User: How does this 74-residue minibinder sit on its target, 2-amino-4-hydroxy-6-hydroxymethyldihydropteridine pyrophosphokinase from a Rhodospirillaceae bacterium?

Target: MVKVYIGIGSNLGDRVDNLHRALAAIDAFMTLEELSGVYETEPKYVLDQPAFLNMAVAGNCEMKPEELLASLKEAEVKIGRVPAAERYGPRAIDLDILFFGDQVVDQPDLQVPHPLIAEREFVLKPLADIAPQFRHPLAGRTIAEMLMALEVEGEAKAISVDV

Starting binder: MLKVEIKREGKKVTITVEQEDGNKVKEIDNNGSVVIKLIRAKPEKDPEEKIETFKRFIEVHKIVMKLMKEVLAQ

Backbone model:
């Protein structure tokens, strides 16, 4: 078993319900042990979209990274049965592998650790709820250190989400 | 009915909130180092049971985080 961190995001439909469905779907193939709070962030690339709700989760996984990716993609399709929008458009659910233990995978369709973690406050803030002292295997810095460096520039905020 | 346990050992604070079904959310703050754990009394078999379980975990997680802030402010 390997401890894995998953990023979850939604900005289409009932975003809270999408998060609930995502948690249940992920738990079917890796036991979830830790959940972050839910954070709301404004989209950067396409105007006039709903804000994203983001969270991070952790659990133990017996699958290989490629198999986990396939399971996550299947879950995304199952939850998000609305036709795909434009690139960077609204999404029912996004499920990303953030870390797979201390492993590094660099394939065209699978990059672990996720390549933009250090640049994304909407990833680092939820991760800091559950793993502030986890050290990025390539960058060598903790989640808390990366978030501190980025918050000089960032504007994401935590929200209390009624469920 | 939620059942709350608060344990303080120096700079380490542990808050456990137990739901009526035996599921628990535990937050451990050790001088700013935080761990939040989900503890399940029994496995869910049905996808709809899992959805309701995680809906409830998110609600209880909010309660635990609020309680931790209040305790640490004391």
């Amino acid at each position: 078993m390997v401890k894995v961190y998953i990023g979850i995001g939604s900005n289409l439909g009932d975003r809270v319900d999408n998060l609930h469905r995502a948690l249940a779907a992920i738990d079917a193939f890796m036991t979830l042990e830790e959940l972050s709070g839910v954070y709301e962030t404004e989209p950067k690339y396409v105007l006039d979209q709903p804000a994203f709700l983001n969270m991070a989760v952790a659990g133990n996984c017996e699958m290989k990274p490629e198999e986990l990716l396939a399971s996550l993609k299947e879950a995304e399709v199952k939850i998000g049965r609305v036709p795909a929008a434009e690139r960077y458009g609204p999404r029912a659910i996004d499920l990303d592998i953030l870390f797979f233990g201390d492993q590094v995978v660099d394939q065209p369709d699978l990059q672990v650790p996720h390549p933009l973690i250090a640049e994304r406050e909407f990833v680092l803030k939820p991760l800091a709820d559950i793993a502030p002292q986890f050290r990025h295997p390539l960058a060598g810095r903790t989640i808390a250190e990366m978030l501190m460096a980025l918050e000089v520039e960032g504007e994401a905020k935590a929200i209390s989400v009624d469920v | 009915m939620l059942k709350v346990e608060i344990k303080r050992e120096g700079k380490k604070v542990t808050i456990t909130v137990e739901q009526e079904d035996g599921n628990k959310v535990k937050e451990i703050d050790n001088n700013g180092s935080v761990v939040i754990k989900l503890i399940r009394a029994k496995p869910e078999k049905d996808p709809e049971e899992k959805i309701e379980t995680f809906k409830r975990f998110i609600e209880v997680h909010k309660i635990v985080m609020k309680l931790m802030k209040e305790v640490l402010a004391q």

Reply: Its fourth strand pairs with a target strand through a backbone hydrogen bond from binder Leu38 to target Glu33. Its helix lies against the target helix carrying His20, Leu23, Ala24 and Asp27. All structures and outcomes here are computed, and none is confirmed by experiment. Each round is compared with the baseline, the best design so far.

User: Binder Ile51 packs against target Arg21, and binder Phe54 against target Leu23, Ala24, Asp27 and Leu32. How do Ile51 to Ala and Phe54 to Tyr affect recognition?

Reply: Predicted recognition suffers, and no reliable pose emerges. Tyrosine's hydroxyl may fit poorly in this largely nonpolar patch, though alanine could also be responsible.

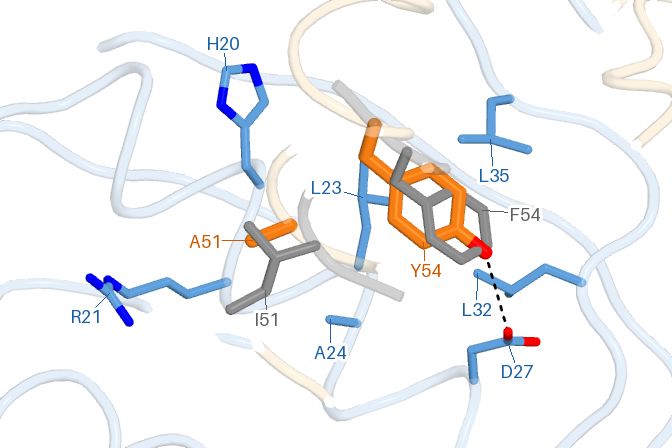
Phe54 to Tyr and Ile51 to Ala near target Arg21, Leu23 and Leu32, with old side chains gray, new ones orange and target residues blue. In every panel, a dashed line is a polar contact in that particular model; some don't hold up in repeat predictions, and the text doesn't count them.

User: Binder Arg40 forms a salt bridge with target Asp27 and hydrogen-bonds to the target Leu32 backbone, while binder Lys62 grazes target Asp162 and Val163. Predict engagement with Arg40 to Lys and Lys62 to Val.

Reply: Probably weaker engagement, with the placement uncertain. Lysine keeps the charge but may not reproduce arginine's hydrogen bonding. Valine's share is unclear.

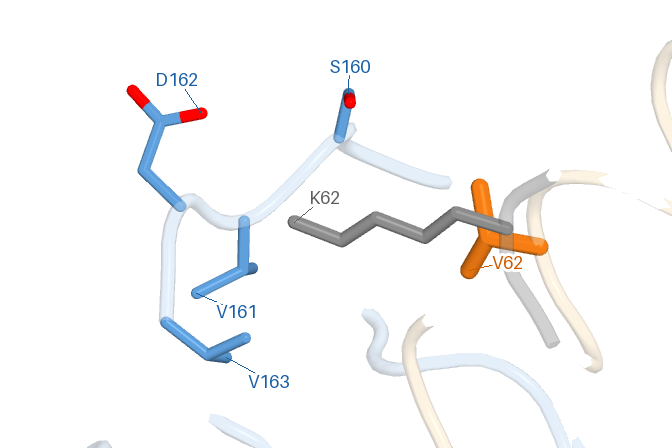
Lys62 to Val, laid onto the earlier pose, near target Asp162 and Val163.

User: Rate Val34 to Phe with Phe54 to Tyr. The valine only brushes target Asp129, Ile130 and Pro132, and the phenylalanine covers the patch around target Leu23.

Reply: Harmful to predicted binding, most likely, and no convincing complex forms. Tyrosine appears in a second setback, which casts suspicion on it without isolating it.

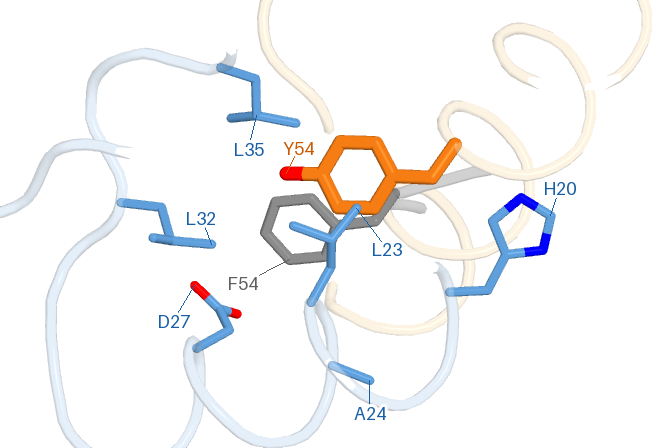
Phe54 to Tyr near target Leu23, Ala24, Asp27 and Leu32.

User: Binder Lys55 rests on target His20, and binder His61 hydrogen-bonds to the target Leu35 backbone. Help me understand Lys55 to Gln with His61 to Met.

Reply: Predicted recognition looks essentially the same, in a different pose. Binder Gln55 hydrogen-bonds to the target Val38 backbone and packs on target Val38, Ile159 and Val161, while binder Met61 hardly reaches target Leu35. The gains may simply offset the losses.

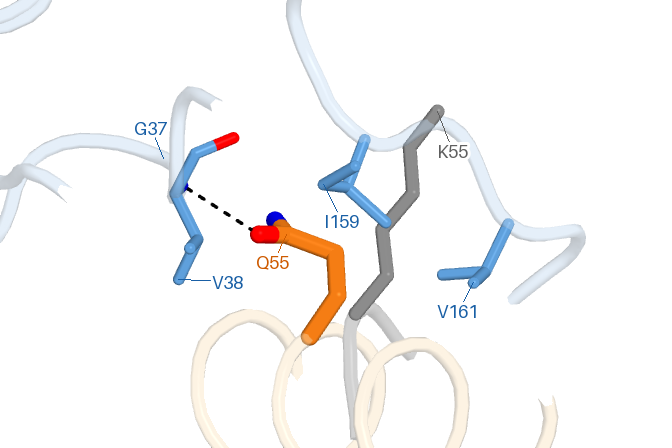
Lys55 to Gln near target Val38, Ile159 and Val161, with the old binder laid onto the new pose.

User: What follows from Val35 to Ala and Lys37 to Glu? The old residues lightly touch target Glu34 and Glu33, respectively.

Reply: Weaker engagement is expected, with no dependable pose. The new glutamate may be repelled by that acidic strand, and alanine favors a strand less than valine does.

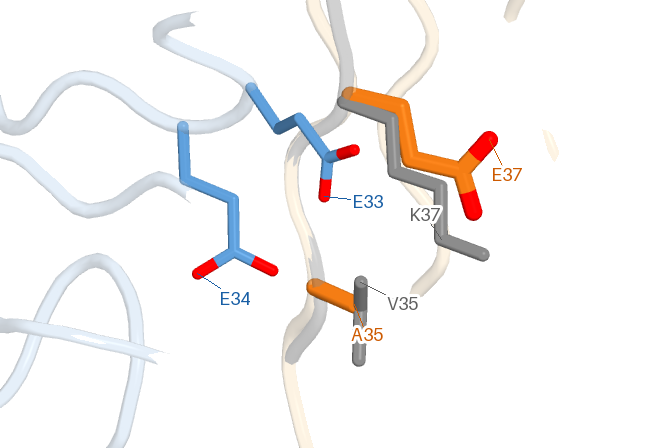
Lys37 to Glu and Val35 to Ala, laid onto the earlier pose, near target Glu33 and Glu34.

User: Rate Arg40 to Val, which removes the salt bridge to target Asp27, with Lys62 to Arg, at the fringe by target Val163.

Reply: Neutral, most likely, though the modelled pose changes. Binder Val40 makes no lasting contact, while binder Arg62 hydrogen-bonds to the target Leu35 backbone and packs on target Leu35, Ser36 and Asp129. That new anchor may compensate.

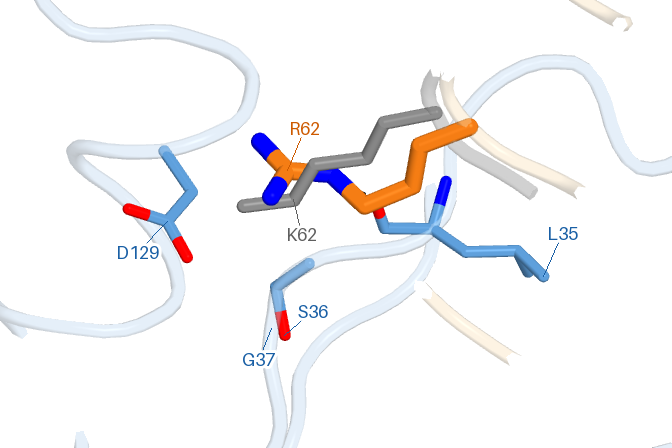
Lys62 to Arg near target Leu35, Ser36 and Asp129, with the old binder laid onto the new pose.

User: How does recognition respond to Lys37 to Val and Ile51 to Leu? The lysine skims target Glu33, and the isoleucine leans on target Arg21.

Reply: It suffers in the prediction, which leaves the binder's position unresolved. Losing a positive charge near the target's glutamates could matter, but the substitutions cannot be separated.

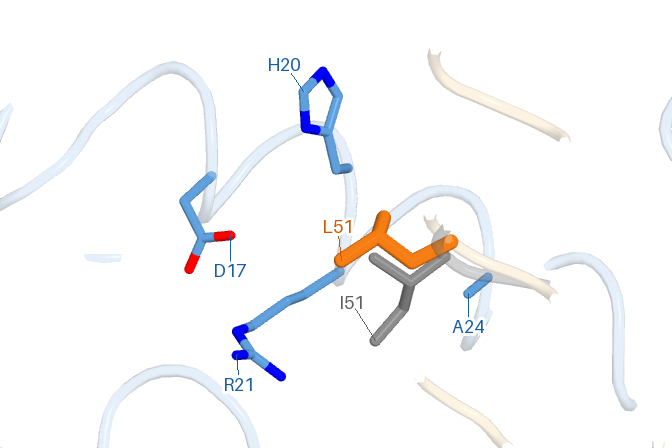
Ile51 to Leu, laid onto the earlier pose, near target His20 and Arg21.

User: Predict the consequence of Arg40 to Gly and Ile58 to Val. The arginine holds target Asp27 and Leu32, and the isoleucine packs against target His20 and Leu23.

Reply: Probably weaker engagement, without a trustworthy pose. Glycine cannot form the salt bridge, and valine may be too short to reach the target helix well.

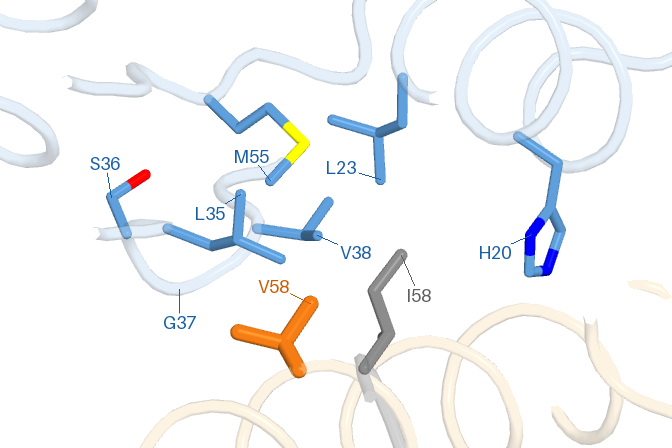
Ile58 to Val near target His20 and Leu23.

User: Rate Ile51 to Val, beside target Arg21, with Glu59 to Gln, where the glutamate has no stable target contact.

Reply: Most likely harmful, as no clear docking is predicted. Both changes are conservative, and the contacts do not explain the result.

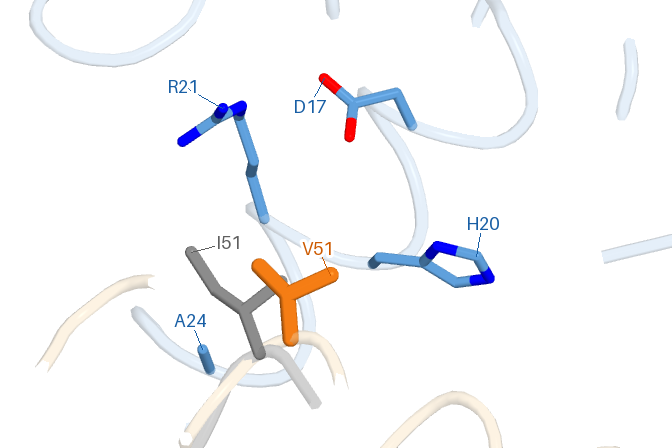
Ile51 to Val, laid onto the earlier pose, near target Arg21 and Ala24.

User: Binder Lys50 packs on target Ala24 and forms a salt bridge with target Asp27, and binder Phe57 grazes target Leu35. What do Lys50 to Asn and Phe57 to Trp do?

Reply: Modelled recognition suffers, and the pose becomes uncertain. Asparagine lacks lysine's charge and reach, and tryptophan may crowd the interface.

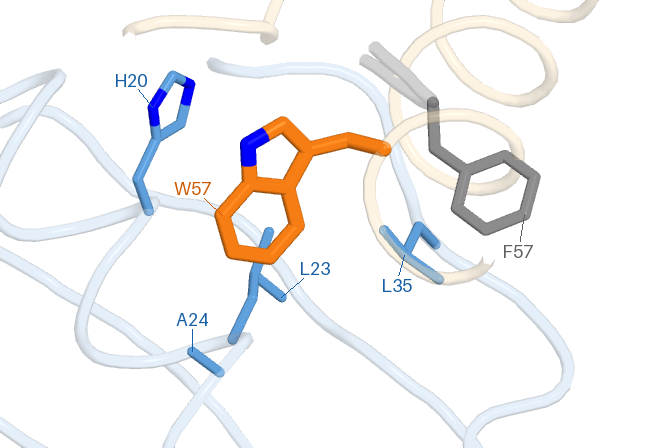
Phe57 to Trp near target Leu23 and Leu35.

User: Predict engagement with Ile51 to Thr, at the contact with target Arg21, and Phe54 to Met, on the patch around target Leu23.

Reply: Probably far stronger engagement, and this becomes the baseline. Binder Met54 keeps the contacts with target Leu23, Ala24, Asp27 and Leu32, while binder Thr51 has no steady partner. The pose shifts: binder Ser33 hydrogen-bonds to target Asp129, and binder Val34 pairs backbones with target Gly37. Binder Lys50 leaves target Ala24, and binder Lys55 leaves target His20. Flexible methionine may let the strands pair further along, though threonine could contribute too.

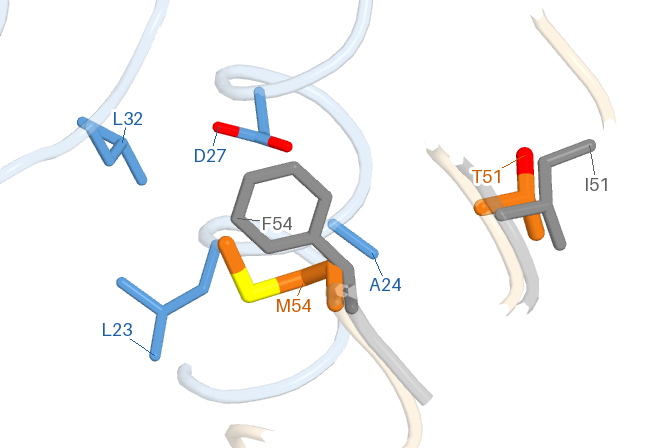
Phe54 to Met and Ile51 to Thr near target Leu23, Ala24, Asp27 and Leu32, with the old binder laid onto the new pose.

User: Rate Val35 to Arg with Met65 to Lys. The valine now packs on target Ile130, and the methionine just reaches target Val163.

Reply: Very harmful, by the prediction. Binder Arg35 lies against target Asp129 and Ile130, and binder Lys65 has no consistent contact. These small changes do not account for so large a drop.

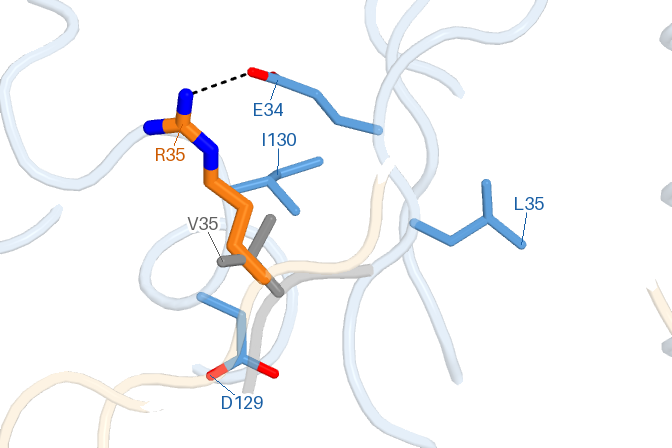
Val35 to Arg near target Glu34, Asp129 and Ile130.

User: And Val35 to Arg, again at target Ile130, with Val4 to Ile, which has no regular target contact?

Reply: Computed recognition looks essentially the same. Binder Ile4 still has no partner. Binder Arg35 packs on target Ile130, hydrogen-bonds to its backbone and forms a salt bridge with target Glu34. Arginine can apparently fit here, so the previous drop may depend on the combination.

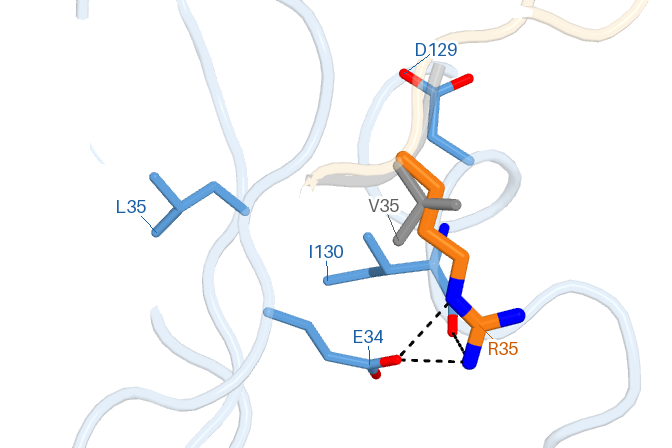
Val35 to Arg beside target Glu34 and Ile130.

User: Binder Val34 packs on target Gly37 and makes backbone hydrogen bonds with it and target Asp129. Binder Ile58 rests on target His20. What about Val34 to Leu with Ile58 to Val?

Reply: Much weaker engagement is predicted. Binder Leu34 keeps target Gly37 but loses the bond to target Asp129. Binder Val58 still meets target His20, and binder Lys50 gains a hydrogen bond to the target Met30 backbone. Leucine may suit the strand less well, or the shorter valine may pack loosely.

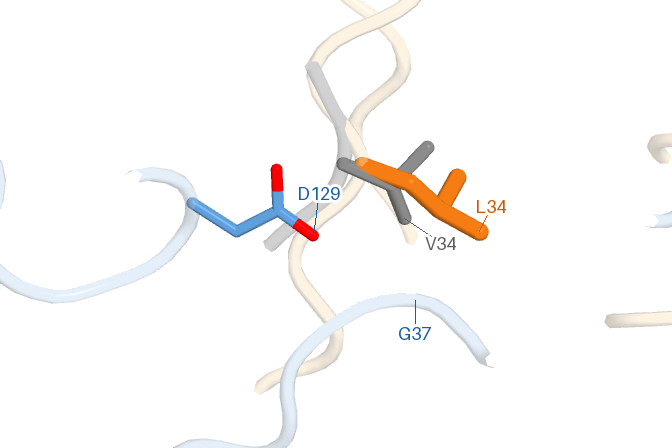
Val34 to Leu near target Gly37 and Asp129.

User: Rate His61 to Ile with Met65 to Lys. The histidine now packs on target Val163, which the methionine only brushes.

Reply: Beneficial to predicted binding, most likely, and both carry into the baseline. Binder Lys65 takes over the packing on target Val163, binder Ile61 lightly touches target Leu35, and binder Leu38 gains contact with target Leu32. Lysine also featured in a large drop, so its value probably depends on the accompanying substitution.

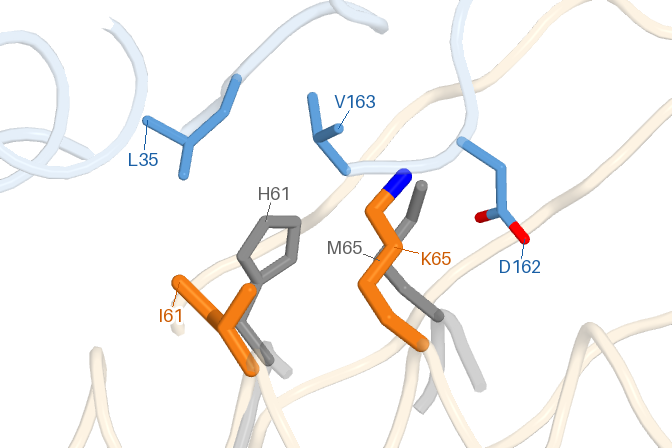
Met65 to Lys and His61 to Ile near target Leu35 and Val163.

User: How do Val34 to Ile and Val35 to Lys affect recognition? These valines contact target Gly37 and Ile130, respectively.

Reply: It looks essentially unchanged in the prediction, so the baseline stays. Binder Ile34 preserves the pairing with target Gly37, perhaps because it is beta-branched like valine. Binder Lys35 packs on target Glu34 and Ile130.

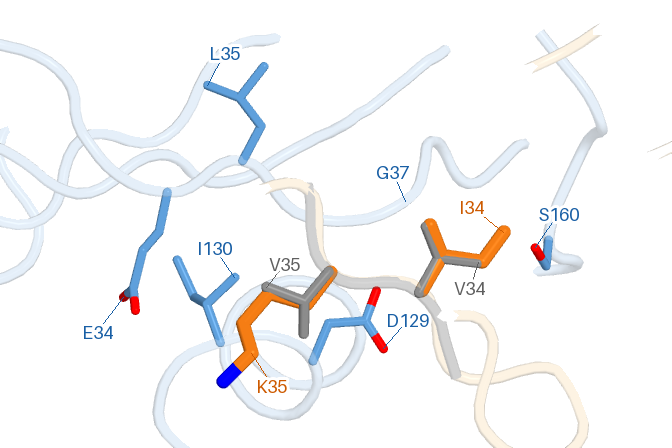
Val34 to Ile and Val35 to Lys near target Glu34, Gly37 and Ile130.

User: Predict the consequence of Gly32 to Tyr and Met54 to Asn. The glycine grazes target Ser160, and the methionine covers the patch around target Leu23 and Leu32.

Reply: Probably far weaker engagement, with no credible pose. Short, polar asparagine seems ill suited to those leucines, and replacing glycine could strain the binder's loop.

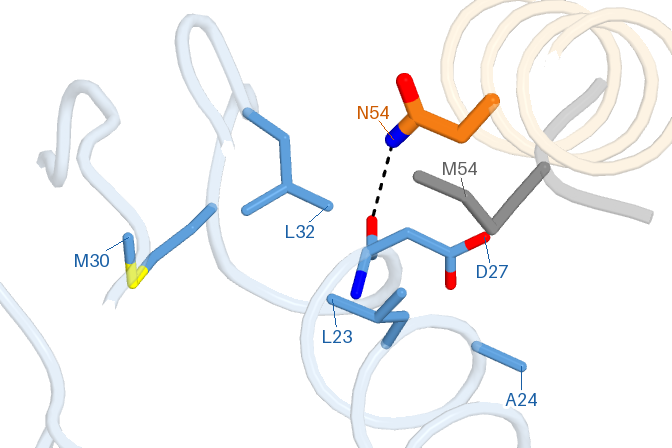
Met54 to Asn near target Leu23, Ala24, Asp27 and Leu32.

User: Which design comes out best?

Reply: The one combining Ile51 to Thr, Phe54 to Met, His61 to Ile and Met65 to Lys. Its predicted binding is far better than the starting design's, with a confidently modelled interface.

Final binder: MLKVEIKREGKKVTITVEQEDGNKVKEIDNNGSVVIKLIRAKPEKDPEEKTETMKRFIEVIKIVKKLMKEVLAQ

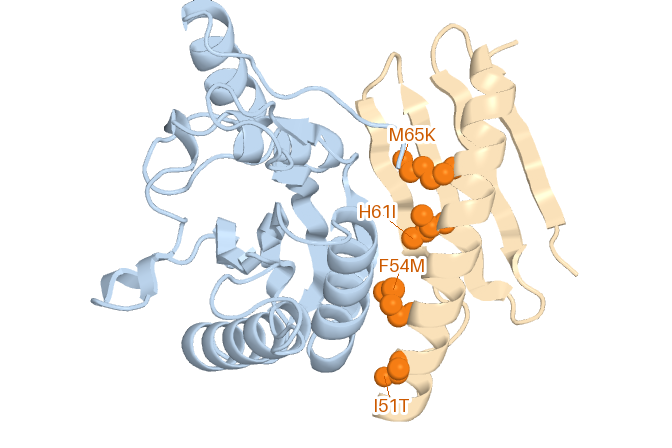
The whole final complex, with the target pale blue, the binder pale orange and side chains that differ from the start as orange spheres.

User: What does this target want from a binder?

Reply: The predictions favor a paired strand, with binder Val34, Ile36 and Leu38 making backbone hydrogen bonds to target Gly37, Leu35 and Glu33, and binder Ser33 bonding to target Asp129. Binder position 34 seems to prefer a beta-branched side chain, while position 35 can take valine or a long basic one against target Ile130.

On the binder's helix, they favor flexible, nonpolar Met54 against target Leu23 and Leu32, Ile58 against target His20, and Lys65 against target Val163, with Thr51 and Ile61 alongside. Long, positive side chains suit the area around target Asp27, where binder Arg40 forms a salt bridge and binder Lys50 hydrogen-bonds to the backbone.

They argue against tyrosine or asparagine at binder position 54, leucine or phenylalanine at 34, valine at 58, and removing the positive charge at 37 or 50. Each of these comes paired with another substitution, so the blame remains an inference.